Swapping residues in a nanobody against an anaerobic benzoate catabolism regulator

The starting design was a nanobody modelled against a transcriptional regulator of anaerobic benzoate catabolism from Bacillota, possibly just one domain of that protein. Structures and outcomes here were all computed, and none was measured in an assay. Numbering runs sequentially along each chain, without an antibody scheme.

Target: MENNLDNSMILTLFGEQVKNFRTKQYLTQAELAEKSHLHRNSIVLIENGKQNPTLTLMYKLSFALNVKMKDLVDDL

Starting design: EVQLVESGGGVVQPGGSLRLSCVASRIIFNFDFMAWYRQTPGNQRDWLATISGTGRKWYADSVKGRFTVSRDNAKNTVYLQMNSLRPEDTALYYCRDADDGYWGQGTLVTVSS

This is the structural model for those sequences.
């Protein structure tokens, strides 16, 4: 039962965390993409759990969201 | 056009409870993340709570344990149950759609003796 988590579930949970921090910051997806130097489609895919972020991508997101990288993975 | 309508505000004594509602009058946003904020004069809007389309919830530390966010997707409605209200909870309360950035008009909550 406890081993039923798969990679798509962790990506979904991560994407939801990114979206929540973006919501706290009042940012649209376009504004977050601009601040993080990513394409808007990348933000959409990440938030929907459709793209596995690299470590450097996570760093760009944390900077743009004014959080620590640890905060993006907290409570996953 | 998209309209978000907050309601349920009013005057309540300390320790009291209120339930706020946020109704979307059109279905043009993603039906996903909705959030509650509050604002006092001269200050930025403070984030209070977020609820995802599947019901995952996040709370600001200042309201955790006292406020509960919930949703009824069939009614396009998000709720904020506020318990154990304090005078510092006095504010204009807003809901927002995270994907399209729409704000409601706000509903006033006053907590006073």
């Amino acid at each position: 039962m406890e081993n039923n988590l798969d990679n798509s579930m962790i990506l979904t949970l991560f994407g939801e965390q990114v979206k929540n921090f973006r919501t706290k910051q009042y940012l649209t997806q376009a504004e977050l993409a601009e601040k993080s130097h990513l394409h808007r489609n990348s933000i959409v895919l990440i938030e929907n759990g459709k793209q596995n972020p690299t470590l450097t991508l996570m760093y760009k997101l944390s900077f743009a969201l004014n959080v620590k990288m640890k905060d993006l993975v907290d409570d996953l | 056009e998209v309209q978000l309508v907050e309601s349920g505000g009013g005057v309540v004594q300390p320790g009291g409870s209120l339930r706020l509602s946020c109704v979307a009058s059109r279905i043009i946003f993603n039906f996903d993340f909705m959030a509650w904020y509050r604002q006092t004069p001269g200050n930025q809007r403070d984030w209070l709570a977020t609820i995802s389309g599947t019901g995952r919830k996040w709370y600001a530390d200042s309201v955790k344990g006292r406020f509960t966010v919930s949703r009824d997707n069939a009614k396009n409605t998000v709720y904020l149950q506020m318990n154990s209200l304090r005078p510092e909870d006095t504010a204009l309360y807003y809901c927002r759609d995270a994907d399209d950035g729409y704000w409601g008009q706000g509903t006033l909550v006053t907590v006073s003796s």

The nanobody's CDR loops lay against a helical surface of the target. In CDR1, F33 packed on target E16, K19 and N20. CDR2 met target L13, E16, Q17 and N20 through T50, R56 and W58. Binder D32 and D99 formed salt bridges with target K19, while framework residues Y37 and W103 rested on Y26 in a target loop. Each mutant was built from, and compared with, the best design so far, called the working design.

Mutant 1. D32V and F33R changed CDR1, where D32 paired with target K19 and F33 packed on target E16, K19 and N20. The mutant ranked far lower and had no reliable pose. Removing an acid and adding a base beside the target's lysine may have caused repulsion, though neither swap was tested alone.

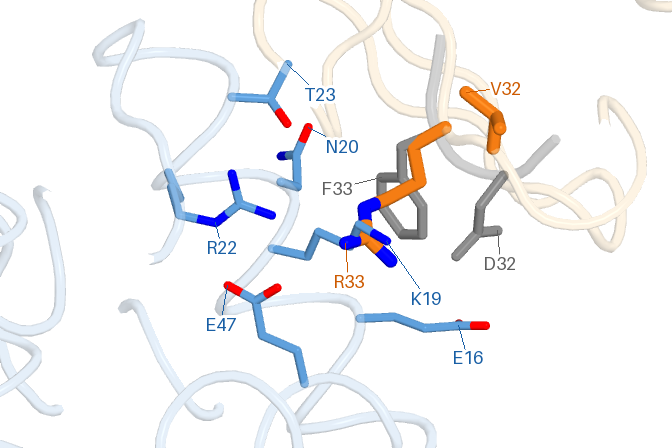
F33R and D32V laid onto the earlier pose near target E16, K19 and N20, with old side chains gray, new ones orange and target residues blue. In every panel, a dashed line is a polar contact in that particular model; the text goes by what most predictions agree on, which may be fewer bonds.

Mutant 2. D32N neutralized the acid that paired with target K19, and K57T altered a CDR2 residue with no steady target contact. Predicted affinity fell sharply, and the nanobody could not be placed with confidence. Asparagine resembles aspartate but cannot form a salt bridge, which may have mattered, although K57T could also have contributed.

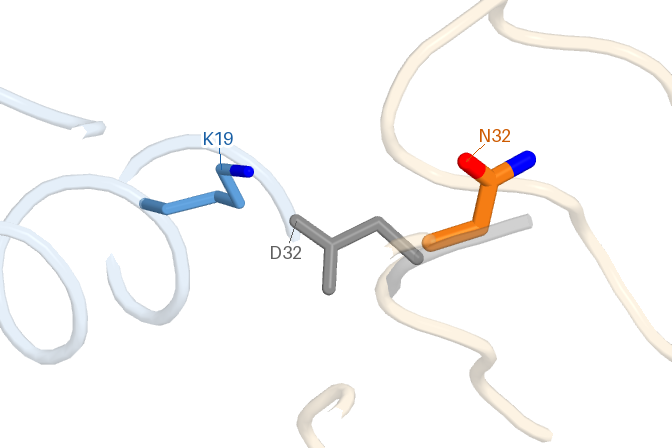
D32N beside target K19.

Mutant 3. F33Y added a hydroxyl to the ring lying on target E16, K19 and N20. R56S shortened the CDR2 arginine that formed a salt bridge with target E16 and a hydrogen bond to the target's L13 backbone. The calculation strongly disfavored the pair, leaving the pose uncertain. Serine probably lacked arginine's reach, but the tyrosine's share is unknown.

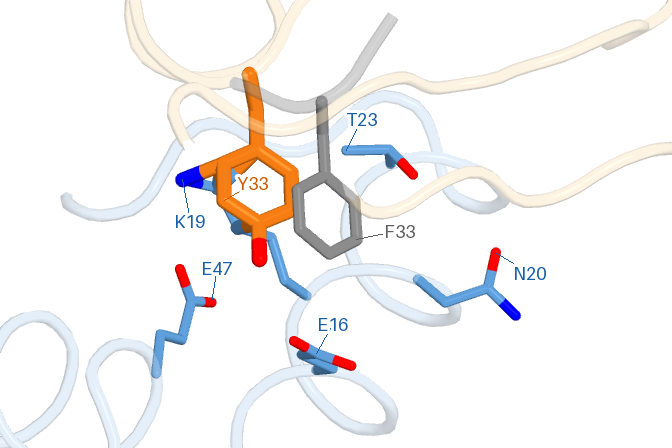
F33Y near target E16, K19 and N20.

Mutant 4. D99R reversed the charge of a CDR3 residue that bridged to target K19 and R22, close to the acidic target E47. The predicted effect was strongly negative, with no dependable pose. A long, positive side chain would likely be repelled by the two bases that the aspartate had attracted.

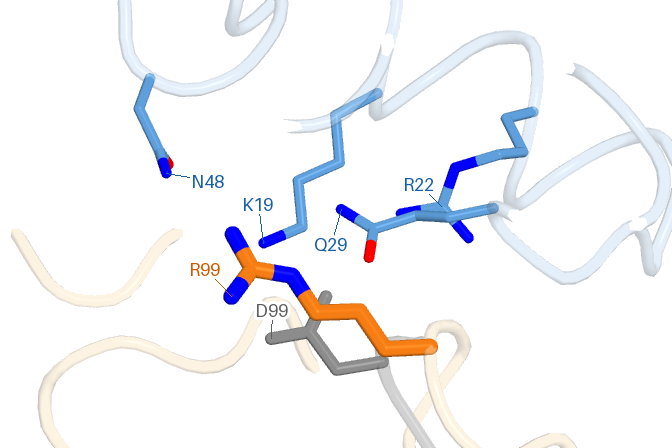
D99R laid onto the earlier pose near target K19 and R22.

Mutant 5. R56W replaced the arginine that reached target E16 and the L13 backbone. This single swap was predicted to weaken binding greatly, and no clear arrangement emerged. A rigid, neutral ring could not preserve the salt bridge and might have fitted the site poorly.

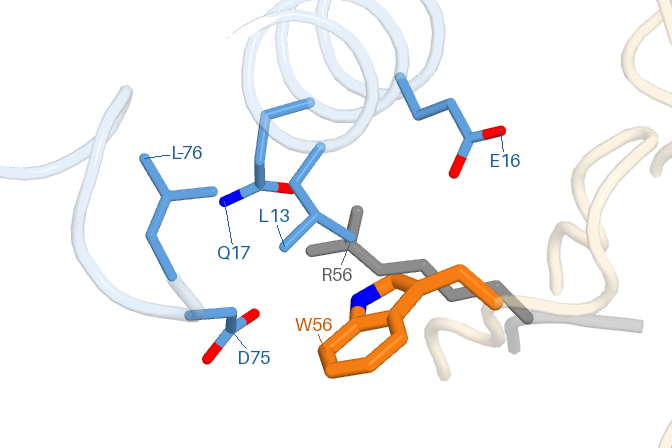
R56W near target L13, E16 and Q17.

Mutant 6. D32Q removed the charge facing target K19, while A35Y enlarged a CDR1 residue that only grazed target T23. The mutant ranked much lower, its placement unresolved. The lost charge pair or crowding by the tyrosine could each account for this.

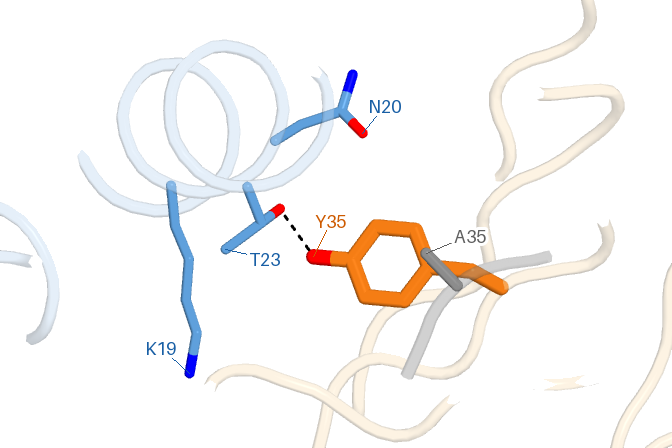
A35Y near target K19, N20 and T23.

Mutant 7. T50P, S52W and R56K all changed CDR2. T50 had hydrogen-bonded to target N20, S52 had brushed target E16, and R56 had held target E16 and L13. Predicted affinity dropped steeply, without a trustworthy pose. Lysine kept the positive charge, but proline removed a hydroxyl and tryptophan added bulk, so the cause could not be singled out.

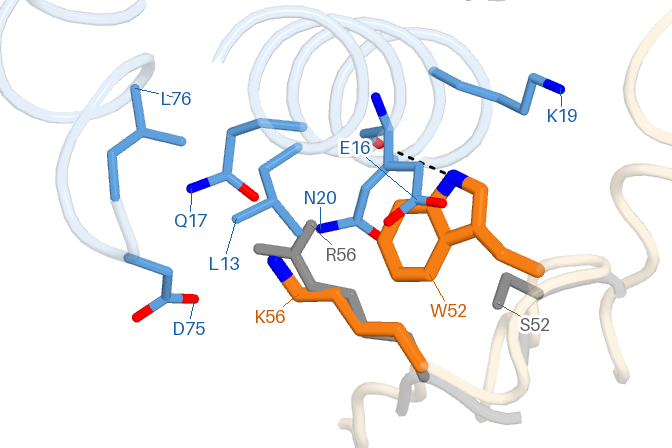
R56K and S52W near target L13, E16 and Q17.

Mutant 8. T54G and W58F in CDR2 were combined with A98L in CDR3. T54 lightly touched target E16, and W58 packed on target E16 and N20 and hydrogen-bonded to Q17. A98 lay against target T23, its backbone bonded to target R22. The combination was heavily disfavored and yielded no convincing complex. Phenylalanine lacks tryptophan's hydrogen-bond donor, and leucine may have crowded T23.

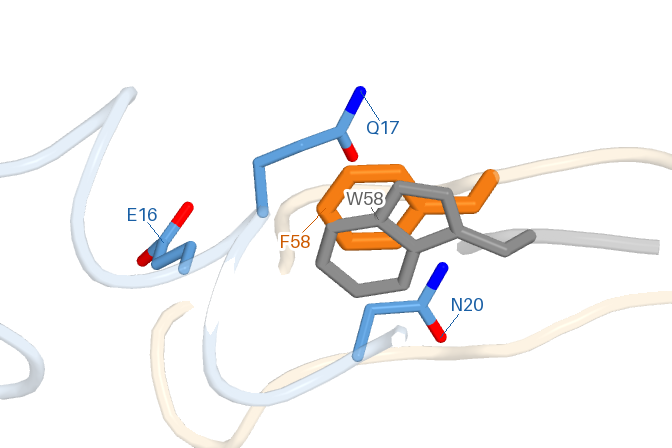
W58F near target E16, Q17 and N20.

Mutant 9. W58H shrank the ring covering target E16 and N20, and A98E put an acid where alanine met target T23. The predicted effect was large and negative, and the pose was uncertain. Reduced packing and a charge in a tight space were both plausible causes.

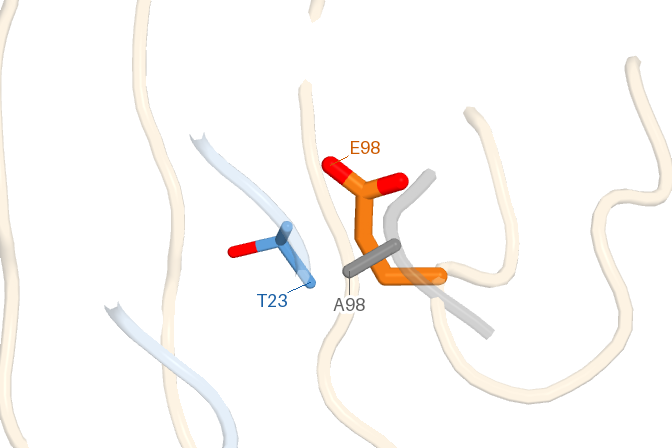
A98E beside target T23.

Mutant 10. D32E lengthened the acid paired with target K19, F33Y extended the ring on target E16, K19 and N20, and S52G removed a side chain skimming E16. Although each swap was chemically modest, the mutant ranked far lower and found no settled position. Keeping the charge at position 32 was not enough in this combination.

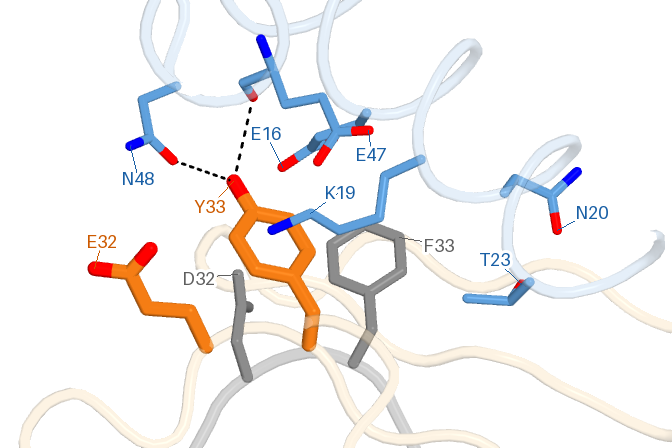
F33Y and D32E near target E16, K19 and N20.

Mutant 11. F33Q put a flexible amide in place of the ring on target E16, K19 and N20. Predicted affinity rose, and this became the working design. Q33 still packed on E16 and K19 and added a hydrogen bond to the E16 backbone, suggesting that this polar patch suited a side chain able to do both. Binder S52 also bonded to E16, and the backbone of binder W47 to target Y26. Meanwhile, binder R96 left Y26 and A98 stopped packing on target T23.

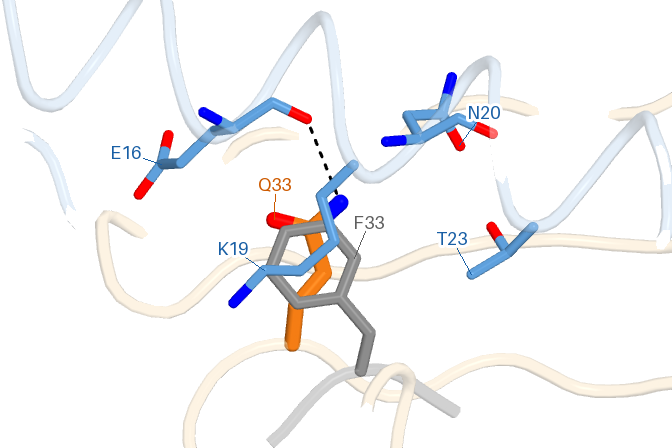
F33Q near target E16, K19 and N20.

Mutant 12. S52K and R56Y replaced two CDR2 partners of target E16, one giving a hydrogen bond and the other a salt bridge. R56 also held target L13. The swaps were predicted to weaken binding severely, and no credible pose remained. Moving the positive charge to position 52 apparently did not replace the original arrangement.

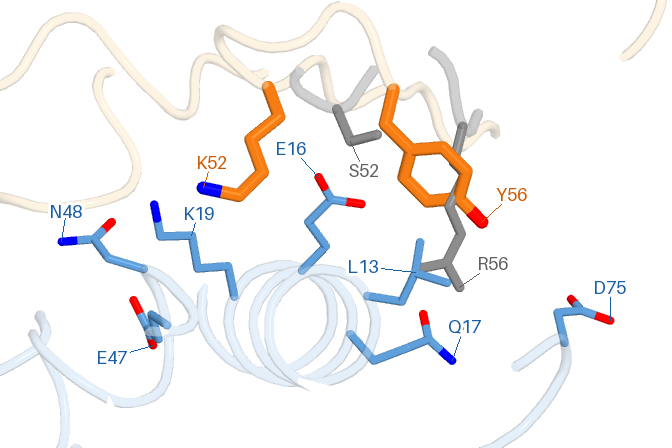
R56Y and S52K near target L13, E16 and Q17.

Mutant 13. T50D introduced an acid where the CDR2 threonine packed on and hydrogen-bonded to target N20. The calculation disfavored it by a wide margin and could not position the nanobody reliably. With no new contacts to inspect, the reason remained unclear.

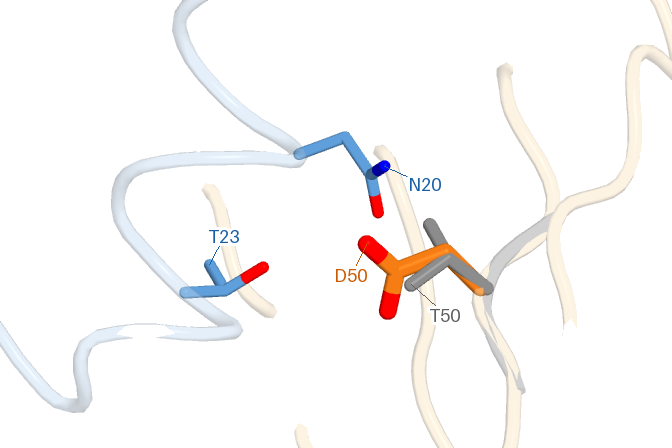
T50D laid onto the earlier pose near target N20 and T23.

Mutant 14. T50S removed a methyl group from the same threonine beside target N20. Predicted affinity was essentially unchanged, so the working design kept T50. Serine preserved the hydrogen bond but lost the packing, suggesting that the methyl contributed little.

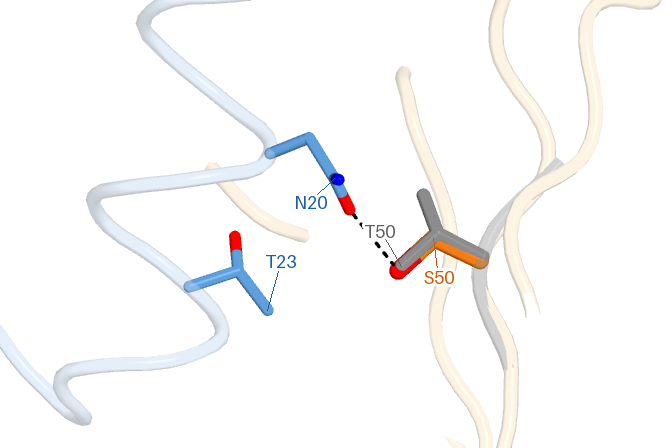
T50S near target N20 and T23.

Mutant 15. F29S changed a CDR1 residue with no steady target contact, and T50D again replaced the threonine touching target N20. The pair ranked higher, and both swaps were carried forward. D50 hydrogen-bonded to target N20 and T23, while S29 stayed off the target. Binder R56 gained a bond to target Q17, W58 shifted its bond from Q17 to N20, and framework R45 lost its bond to target Y26. Since T50D alone had ranked far lower, F29S made the difference between those two mutants. The contacts did not explain how, though an effect on CDR1 shape is possible.

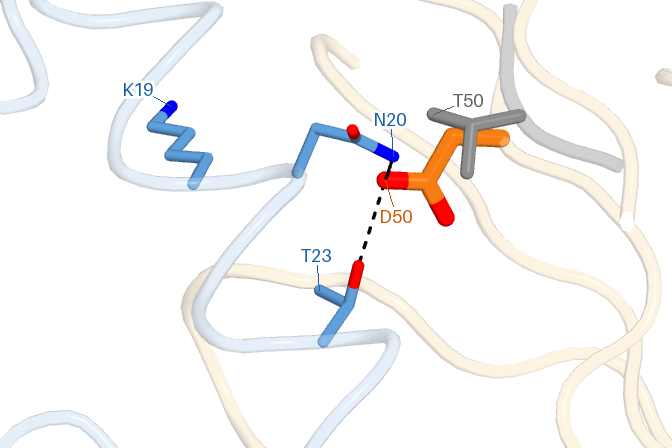
T50D near target K19, N20 and T23.

Mutant 16. A35T altered a CDR1 residue that now had no steady contact, and R96M replaced a CDR3 arginine that only brushed target T28. The predicted effect was neutral, and neither swap was kept. T35 grazed target T23, and M96 made no lasting contact. Binder R45 and D99 gained backbone bonds to target Y26 and Q29, respectively, while W58 lost its bond to target N20. Both swapped positions seemed peripheral.

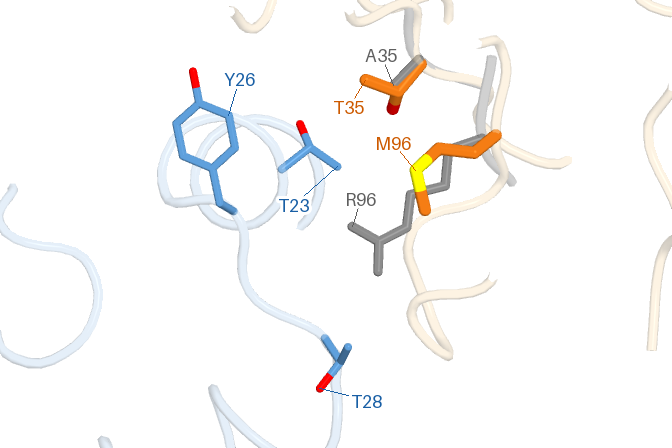
A35T and R96M near target T23, Y26 and T28.

Mutant 17. D50T restored threonine where aspartate bonded to target N20 and T23, and W58T removed the ring spanning target E16 and N20. Predicted affinity fell substantially. T50 merely packed on T23, and T58 hardly reached N20. Binder S52 lost hold of E16, and Q33 traded its bond to the E16 backbone for one to T23. The smaller surface and lost bonds around N20 probably loosened CDR2, but the two swaps were not separated.

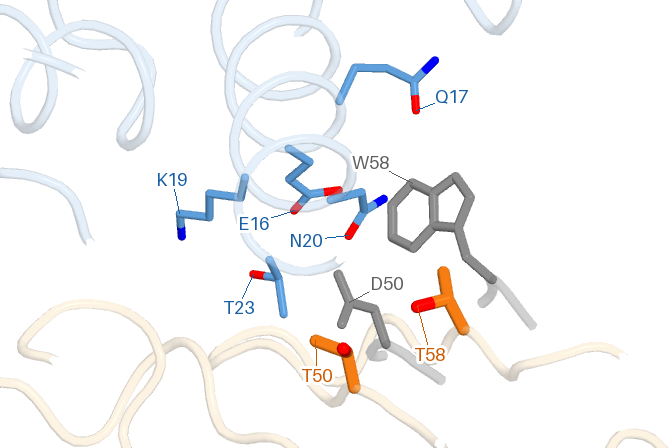
D50T and W58T near target E16, N20 and T23.

Mutant 18. N30S in CDR1 and K57L in CDR2 changed residues without steady target contacts. D99N neutralized the CDR3 acid that paired with target K19 but sat close to target E47. The calculation favored this mutant, and all three swaps entered the working design. N99 hydrogen-bonded to K19, while S30 and L57 stayed clear of the target. The amide may have kept a useful contact while relieving repulsion from E47, although the gain could not be assigned to one swap.

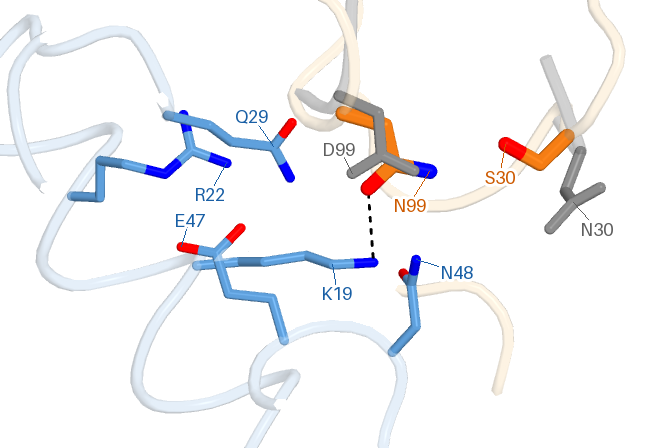
D99N and N30S, with target K19, R22 and E47.

Mutant 19. D50Q lengthened and neutralized the residue bonded to target N20 and T23, and S52N enlarged the serine bonded to target E16. The mutant ranked far lower, with no well-defined pose. Both amides could form hydrogen bonds in principle, but they may have been too long for these close contacts.

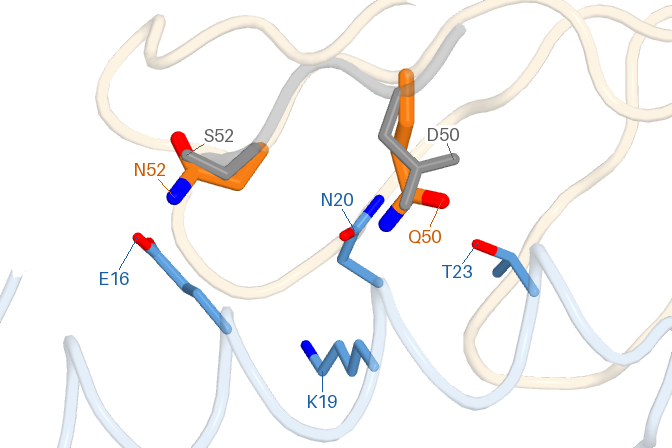
D50Q and S52N laid onto the earlier pose near target E16, N20 and T23.

The best design overall was mutant 18, carrying F29S, N30S, F33Q, T50D, K57L and D99N. It ranked far higher than the start, and its predicted interface was moderately confident.

Final design: EVQLVESGGGVVQPGGSLRLSCVASRIISSFDQMAWYRQTPGNQRDWLADISGTGRLWYADSVKGRFTVSRDNAKNTVYLQMNSLRPEDTALYYCRDANDGYWGQGTLVTVSS

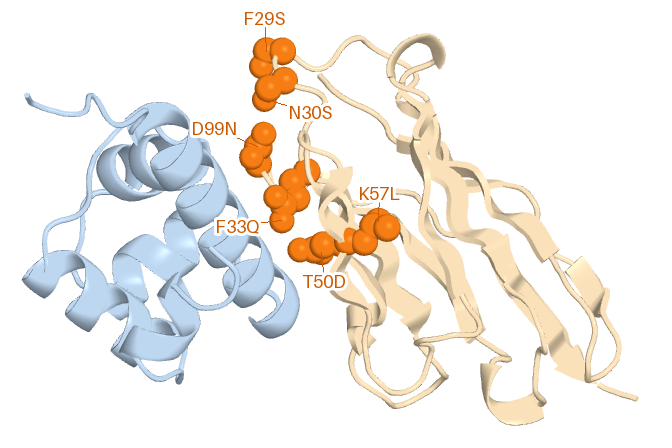
The final complex, with the target pale blue, the binder pale orange and side chains that differ from the start as orange spheres.

For this target, the predictions favored a binder with closely fitted polar groups along the helical surface at E16, K19, N20 and T23. Target E16 was held by binder S52, T54 and R56, with arginine also reaching target L13 and Q17. The broad W58 ring covered target E16 and N20, and glutamine at 33 combined packing with a bond to the target backbone. Target K19 was met by aspartate at 32 and a neutral amide at 99. Position 50 suited a short hydrogen-bonding side chain: threonine or serine, or aspartate when accompanied by F29S. Framework Y37, R45 and W47 held target Y26, though they were never varied.

The predictions argued most directly against arginine at 99, tryptophan at 56 and aspartate at 50 on its own. Replacing D32, shrinking W58 and enlarging S52 or A98 were also disfavored, but only in combinations, so those cautions are less certain.